# Mutating a nanobody against a putative zinc protease domain

The target was a putative ATP-dependent zinc protease domain-containing protein from unclassified Candidatus Tectomicrobia: MKGSLLAASLAALLHLAAAAAEKRVIGGVEEVILLPWGVRLPARIDTGAAGSSLDAREVRVAGKEVELRLAPEFGGRTMRLPILRWRTIKTPEGKGRRPVVRLEVCLGPERIVTEVNINDRSDLEHPFLAGRNLLAGRFVVDAERRQILPPQCPLGPRPR

The starting binder was a nanobody of 122 residues: QVQLQESGGGLVQAGGSLRLSCAASGNTFNIINMGWYRQAPGKERELVAGIWIDGEPNYADSVKGRFTISRDNAKNTVYLQMNSLKPEDTAVYYCAVSRNINGSGVSSMQYWGQGTQVTVSS

A model of the two together, with the target as the first chain:
């Protein structure tokens, strides 16, 4: 009984330590899935950015929602999302304003709900930018590598 | 297509006040950013004040504390209250609007009014 209890406690501690110490390695560019739509997008992985962003076309504001369209090369889907707040950003042209939404994002094995600003710059090669609010505590970026951790999340509805 | 009509310009003594108005008409759906810009002789057109659809204003440093921008979204109208006017505020003032969220710079604005003269005498 003592040996079994010690083995179970040590195994639990080792699993917790391994999980806490072992972040997943990702490259400078990865594919993400936006849930619940299942939209696949190339993402720039950017440890220099505090927040994440989604570049879109035809960004429209209707009351407390933003409506946006993804570029045709990413399926051209129209998405409508509640605006959580507006964020002021600095640009070379001065201050701008961006609506902030909540998105569920699949990056590698992780299904992460995070805040994302919406930009109207749909001609970027990587329309999603994964910043520290998505990366922190979960990933380490290897700047030499690309596309090394494909999306592996369960895609069904989240348990309540 | 959006048409913009400015009003309220004129001649005023230094230290005085003016209120500019600009009404947008036509296809006014989704006007996210409205603003006032000015151009003095021999100078580039510059932002004076902008206001976003959520009511957040921004001001050029030279007018902060003296000018107040506001908008009435139901009327698609933007206002500029100009207090404590100085001779260096003399310029043609333009109303501009945009449907995009990018920025308040001149190059980001889509539709422009014809301008209204503001002259501040010393």
């Amino acid at each position: 009984m003592k040996g079994s209890l010690l083995a179970a406690s040590l195994a639990a501690l080792l699993h917790l330590a391994a999980a806490a110490a072992e972040k997943r390695v990702i490259g400078g560019v990865e594919e993400v899935i936006l849930l619940p739509w299942g939209v696949r997008l190339p993402a720039r992985i950017d440890t220099g950015a505090a927040g994440s962003s989604l570049d879109a076309r035809e960004v429209r504001v209707a009351g407390k929602e933003v409506e946006l369209r993804l570029a045709p090369e990413f399926g051209g889907r129209t998405m409508r999302l509640p605006i959580l707040r507006w964020r002021t950003i600095k640009t070379p042209e001065g201050k701008g304003r961006r609506p902030v939404v909540r998105l569920e994002v699949c990056l590698g094995p992780e299904r992460i709900v995070t805040e994302v600003n919406i930009n109207d710059r749909s001609d970027l090669e990587h329309p999603f930018l994964a910043g520290r609010n998505l990366l922190a505590g979960r990933f380490v970026v290897d700047a030499e590598r690309r596309q090394i951790l494909p999306p592996q999340c369960p895609l069904g509805p989240r348990p309540r | 297509q959006v048409q913009l009509q400015e009003s309220g310009g004129g001649l005023v003594q230094a230290g005085g006040s003016l209120r500019l108005s600009c009404a947008a008409s036509g296809n006014t759906f989704n006007i996210i950013n409205m603003g006032w810009y000015r151009q003095a002789p021999g100078k580039e057109r510059e932002l004076v004040a902008g206001i976003w659809i959520d009511g957040e204003p921004n001001y050029a440093d030279s007018v902060k504390g003296r000018f107040t921008i506001s908008r009435d979204n139901a009327k698609n109208t933007v206002y500029l209250q100009m207090n404590s006017l100085k001779p260096e505020d003399t310029a043609v003032y333009y109303c501009a609007v945009s449907r995009n969220i990018n920025g308040s710079g001149v190059s980001s604005m889509q539709y422009w009014g014809q301008g209204t003269q503001v002259t501040v005498s010393s």

The site consisted of target strands and loops spanning Val59 to Val61, parts of Trp86 to Pro99, and Ile118 to Arg121. Of the nanobody's binding loops, CDR1 lay against the first stretch, CDR2 mainly against target Trp86, Gly96 and Arg97, and CDR3 around target Arg98 and Asp120. Numbering is sequential along each chain and follows no antibody scheme.

All structures and effects described here were predicted by computation, and none was checked by experiment. Each candidate carried one mutation of the template, meaning the best design up to that point.

## Asparagine 30 to glutamine

Mutating asparagine 30 to glutamine in CDR1 was predicted to impair binding. Asn30 had hydrogen-bonded to the backbone of target Val59 and Val61 and rested against target Arg60, whereas glutamine could not be placed reliably. The amide group is the same in both, so the longer reach probably fitted that backbone poorly.

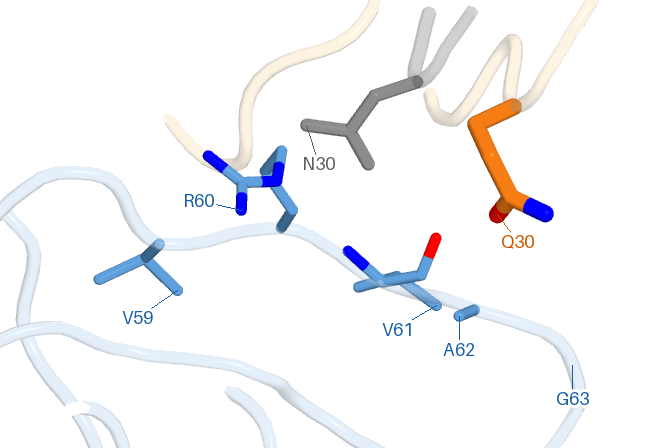
Asparagine 30 (gray) to glutamine (orange), with target Val59, Arg60 and Val61 in blue. Only one of the repeated predictions is pictured each time, with dashes for its possible hydrogen bonds; some don't hold up in repeat predictions, and the text doesn't count them.

## Isoleucine 101 to valine

In CDR3, isoleucine 101 to valine was predicted to be tolerated, and the template stood. Ile101 had nestled among target Val59, Arg98, Pro99, Asn119 and Asp120. Valine, one carbon smaller, lost touch with Val59 and Pro99, and its backbone hydrogen bond moved from target Arg98 to Arg97, which may have offset the reduced packing.

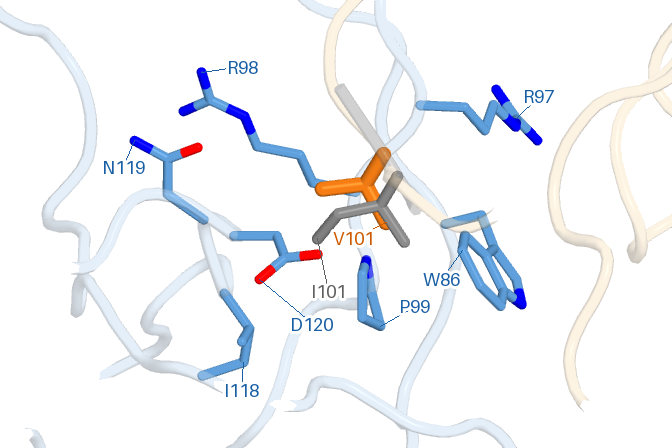
Isoleucine 101 to valine, with target Arg97 to Pro99 and Ile118 to Asp120.

## Asparagine 100 to serine

The predicted effect of asparagine 100 to serine was positive, and this candidate became the template. Both residues only grazed target Asp120 from CDR3, while binder Asn30 lost its hydrogen bond to target Val59. These contacts did not explain the gain.

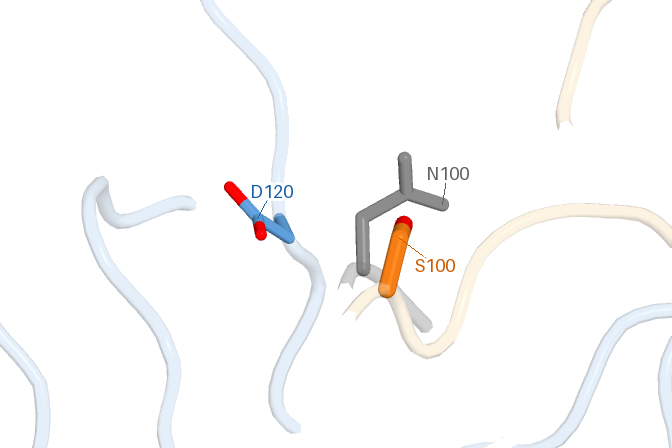
Asparagine 100 to serine, beside target Asp120.

## Tryptophan 52 to glutamine

Tryptophan 52 to glutamine was predicted to be severely damaging. The CDR2 tryptophan had lain against target Gly96 and Arg97, and the glutamine's position was uncertain. Glycine leaves the backbone exposed, so this patch plausibly suited a broad, flat ring better than a flexible polar chain.

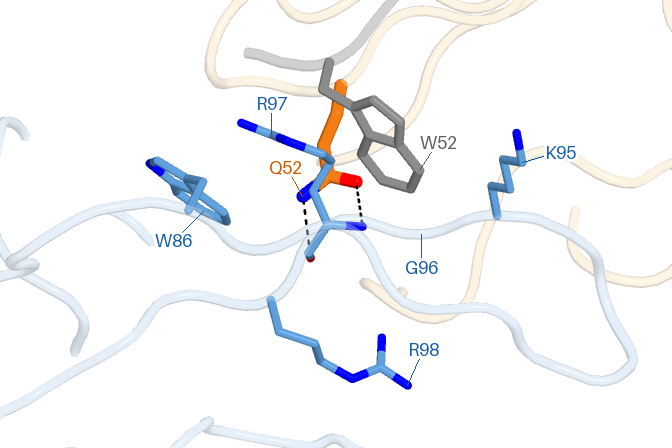
Tryptophan 52 to glutamine, with target Trp86 and Lys95 to Arg98.

## Isoleucine 53 to serine

With isoleucine 53 to serine, the modelled interface deteriorated. Ile53 had pressed against target Trp86 from CDR2, but serine made no lasting contact, and binder Ile101 also lost its packing with target Arg98. A small hydroxyl side chain was probably a poor substitute for hydrocarbon beside an aromatic ring.

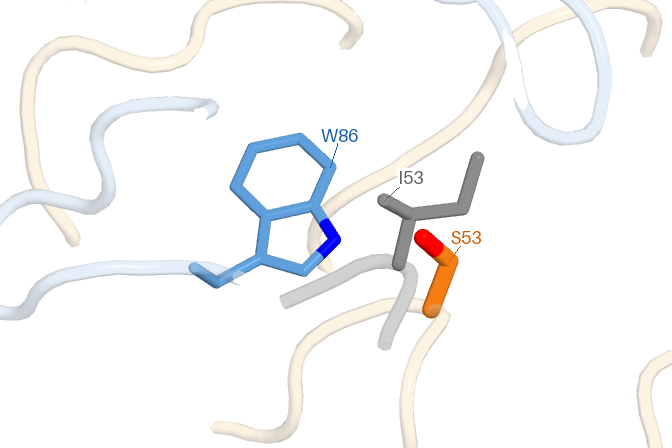
Isoleucine 53 to serine, beside target Trp86.

## Glutamate 56 to leucine

Further along CDR2, glutamate 56 to leucine was expected to hurt. Both side chains lay against target Arg97, and binder Asn102 even gained a hydrogen bond to target Arg98. Since the packing survived, the likelier cost was the removal of a negative charge near the arginine.

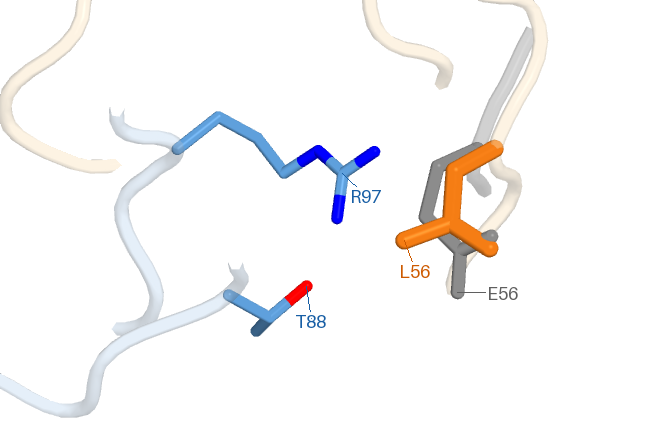
Glutamate 56 to leucine, with target Thr88 and Arg97.

## Asparagine 102 to glutamine

Asparagine 102 to glutamine had an essentially neutral predicted effect and was not kept. Either amide hydrogen-bonded from CDR3 to the backbone of target Asp120, suggesting room for the extra length. Elsewhere, binder Asn30 regained its bond to target Val59, while binder Ile101 lost contact with target Pro99.

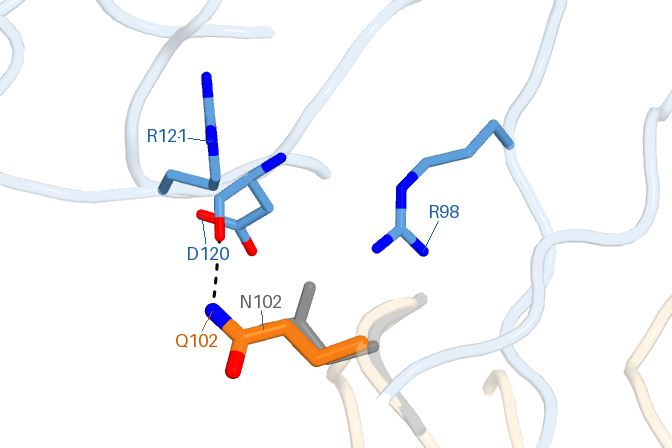
Asparagine 102 to glutamine, with target Arg98, Asp120 and Arg121.

## Serine 104 to alanine

Serine 104 to alanine was predicted to be tolerated, leaving the template unchanged. This CDR3 position formed a backbone-to-backbone hydrogen bond with target Lys95, and alanine preserved it. Such a bond needs no side-chain hydroxyl, which probably explained the indifference.

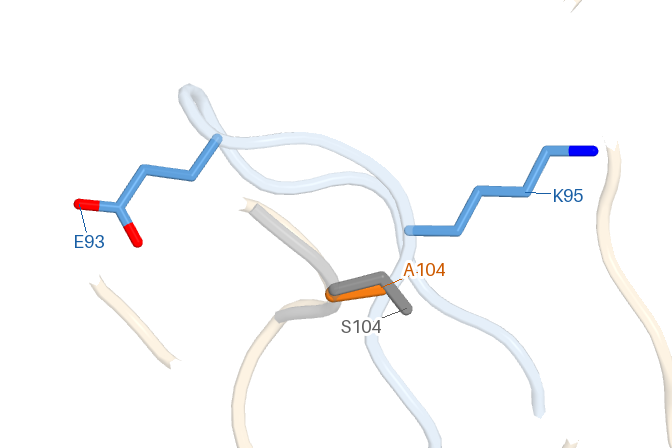
Serine 104 to alanine, with target Glu93 and Lys95.

## Isoleucine 101 to leucine

Isoleucine 101 to leucine was predicted to improve binding and was carried forward. Leucine kept the contacts with target Val59, Pro99, Asn119 and Asp120, but exchanged packing against target Arg98 for Trp86 and Arg97. Its backbone remained paired with that of Arg97 and now bonded to Asp120 in place of Arg98.

Around it, binder Glu56 gained a salt bridge to target Arg97, binder Ser100 a hydrogen bond to target Asp120, and binder Asn30 its former bond to target Val59. As the two residues are isomers, moving the branch away from the backbone seemed to let the loop settle better.

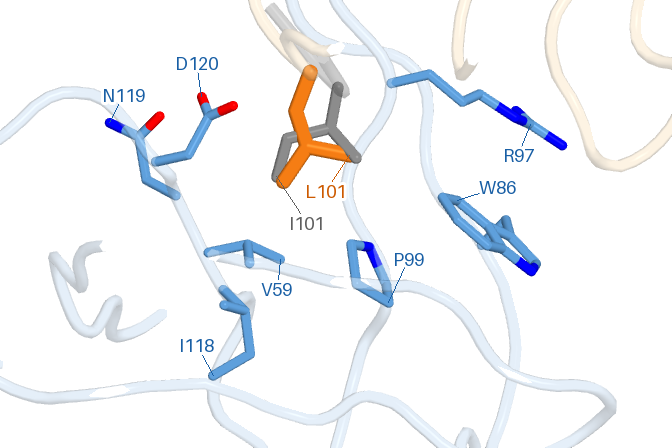
Isoleucine 101 to leucine, with target Val59, Trp86, Arg97, Pro99, Asn119 and Asp120.

## Serine 100 to arginine

Serine 100 to arginine was expected neither to help nor to hurt, so serine stayed. Arginine leaned against target Asp120 where serine had hydrogen-bonded to it. Binder Leu101 traded its contacts with target Arg97 for a backbone bond to Arg98, and binder Glu56 lost its salt bridge. A positive charge near the aspartate may have compensated, although no salt bridge appeared there.

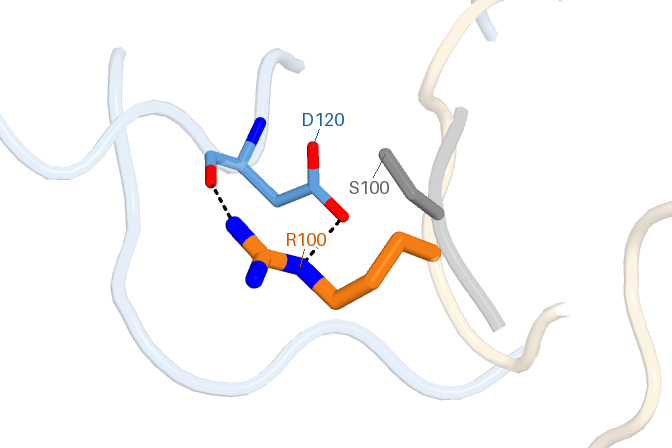
Serine 100 to arginine, beside target Asp120.

## Asparagine 102 to leucine

For asparagine 102 to leucine, the predicted effect was negative. In this template, Asn102 hydrogen-bonded to target Asn119 and Asp120 and rested on target Arg121, whereas leucine merely brushed target Gly96, Arg98 and Asp120. The binder also lost the Glu56 salt bridge, the Ser100 hydrogen bond and the Leu101 backbone pairing, though Leu101 gained contacts with target Arg98. Leucine is close to asparagine in size, which pointed to the missing polar group as the cause.

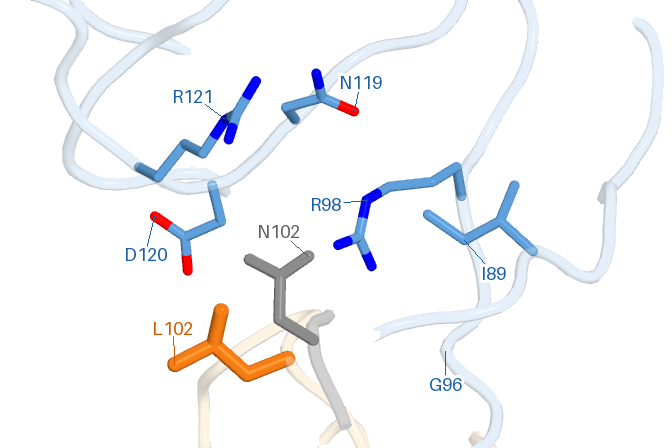
Asparagine 102 to leucine, with target Gly96, Arg98 and Asn119 to Arg121.

## Aspartate 54 to threonine

The modelled interface deteriorated sharply with aspartate 54 to threonine. Asp54, in CDR2, had sat against target Trp86 and formed a salt bridge with target Arg97. No dependable placement emerged for threonine, whose neutral, branched side chain presumably could not replace that charge pairing.

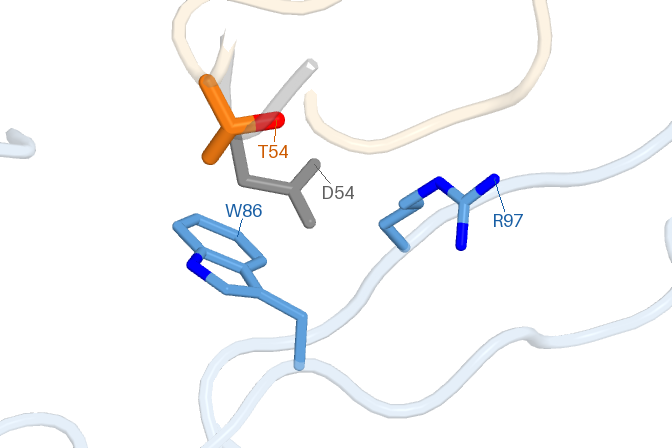
Aspartate 54 to threonine, with target Trp86 and Arg97.

## Asparagine 102 to tryptophan

Asparagine 102 to tryptophan was predicted to be tolerated, without displacing the template. Tryptophan kept a hydrogen bond to target Asp120 but gave up target Asn119 and Arg121. Binder Asn58 gained packing with target Lys95, and binder Leu101 shifted its packing from target Arg97 to Arg98. The binder lost its Glu56 salt bridge and the backbone bond from its Gly103 to target Lys95.

Asparagine, glutamine and tryptophan side chains can all donate a hydrogen bond, while leucine's cannot. That ability appeared to matter more here than size.

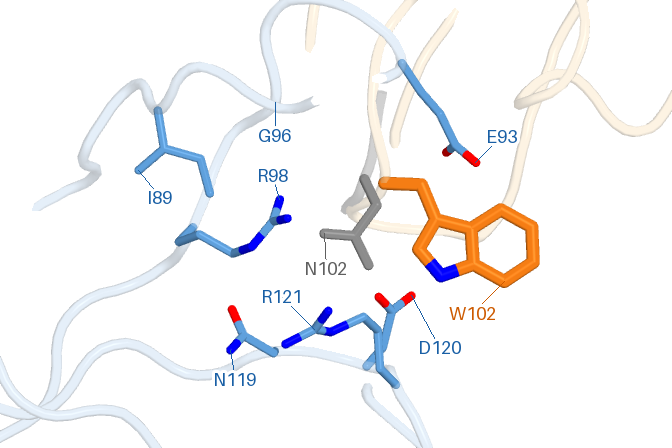
Asparagine 102 to tryptophan, with target Gly96, Arg98 and Asn119 to Arg121.

## Serine 104 to threonine

Mutating serine 104 to threonine was predicted to impair binding. The backbone bond to target Lys95 disappeared, and threonine found no stable partner. Target Arg97 also lost its salt bridge with binder Glu56 and its contacts with binder Leu101, which bonded to target Arg98 instead. Because alanine had been tolerated, the added branch near the backbone may have disturbed the loop.

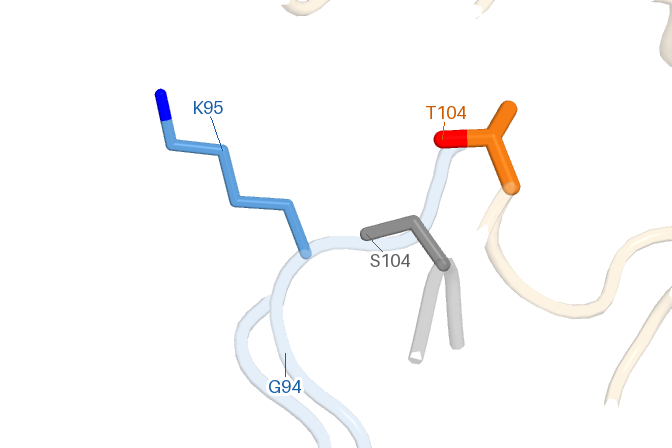
Serine 104 to threonine, with target Gly94 and Lys95.

## Glutamate 56 to serine

Glutamate 56 to serine was predicted to be damaging. Glutamate had both packed against target Arg97 and formed a salt bridge with it, while serine scarcely reached it. Binder Gly103 also lost its backbone bond to target Lys95. Together with the leucine candidate, this suggested that the position needed its negative charge.

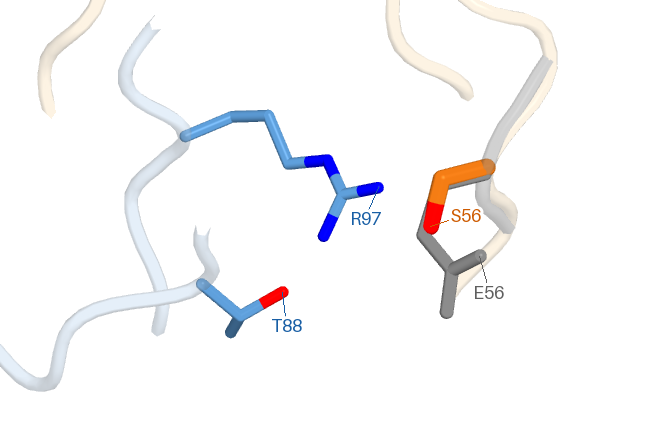
Glutamate 56 to serine, with target Thr88 and Arg97.

## Aspartate 54 to proline

Aspartate 54 to proline was expected to hurt greatly. Where aspartate had engaged target Trp86 and Arg97, proline could not be positioned with confidence. Its ring may have strained the loop, but the similarly large loss with threonine made the missing carboxylate the simpler explanation.

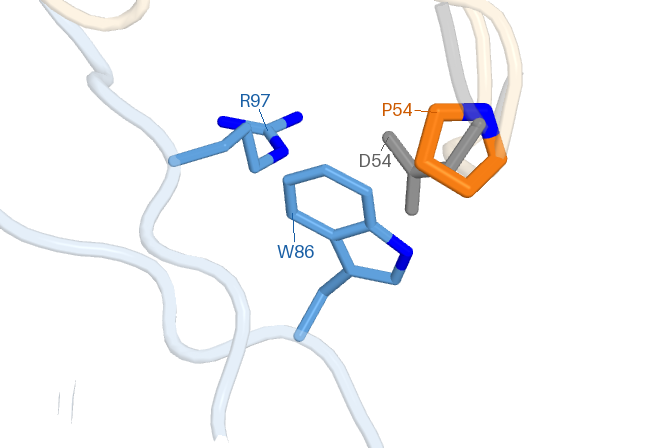
Aspartate 54 to proline, with target Trp86 and Arg97.

## Asparagine 58 to aspartate

Asparagine 58 to aspartate was predicted to be advantageous, and the candidate became the template. Asn58, in CDR2, had made no consistent contact, but aspartate lay against target Lys95 and formed a salt bridge with it. Binder Ser104 also gained a hydrogen bond to that lysine's backbone. With the shape nearly unchanged, the new charge was the likely source of the gain.

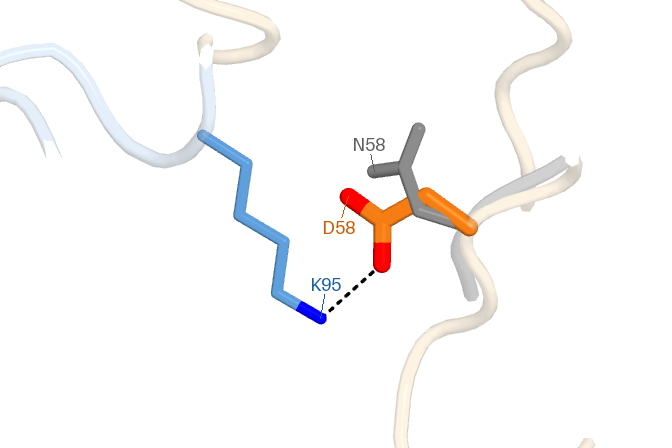
Asparagine 58 to aspartate, beside target Lys95.

## The design with Ser100, Leu101 and Asp58

The best design combined asparagine 100 to serine, isoleucine 101 to leucine and asparagine 58 to aspartate: QVQLQESGGGLVQAGGSLRLSCAASGNTFNIINMGWYRQAPGKERELVAGIWIDGEPDYADSVKGRFTISRDNAKNTVYLQMNSLKPEDTAVYYCAVSRSLNGSGVSSMQYWGQGTQVTVSS

Its modelled interface had improved greatly over the start and was predicted with confidence.

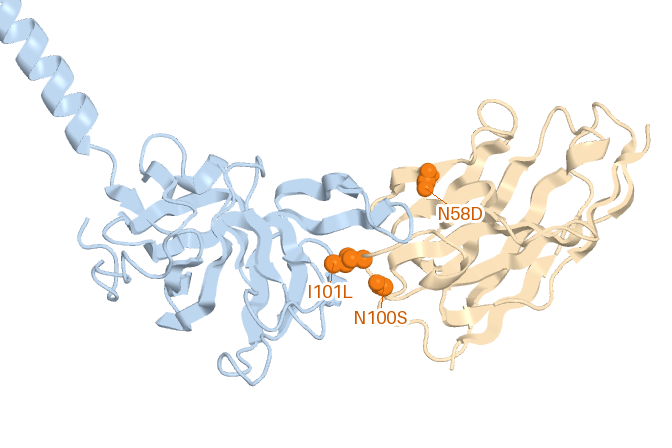
The final complex, with the target pale blue, the binder pale orange, and binder side chains Asp58, Ser100 and Leu101 as orange spheres.

The predictions favored an acidic CDR2 facing the target's basic strand, with binder Asp54 and Glu56 on target Arg97 and binder Asp58 on target Lys95. They also favored hydrophobic bulk alongside: the ring of binder Trp52 over target Gly96 and Arg97, and binder Ile53 against target Trp86. In CDR1, the short amide of Asn30 was preferred for bonding to the target backbone.

In CDR3, the predictions favored leucine at 101, a hydrogen-bond donor at 102 for target Asp120, and a small, unbranched residue at 104, where binder Gly103 to Gly105 paired with the backbone of target Glu93 and Lys95. At 100, serine was preferred to asparagine, and arginine did about as well as serine.

The binder mutations to avoid, on these predictions, were a longer amide at 30, a small polar residue at 53, a neutral one at 56, a purely nonpolar one at 102 and branching at 104. The largest predicted losses came from replacing Trp52 or Asp54.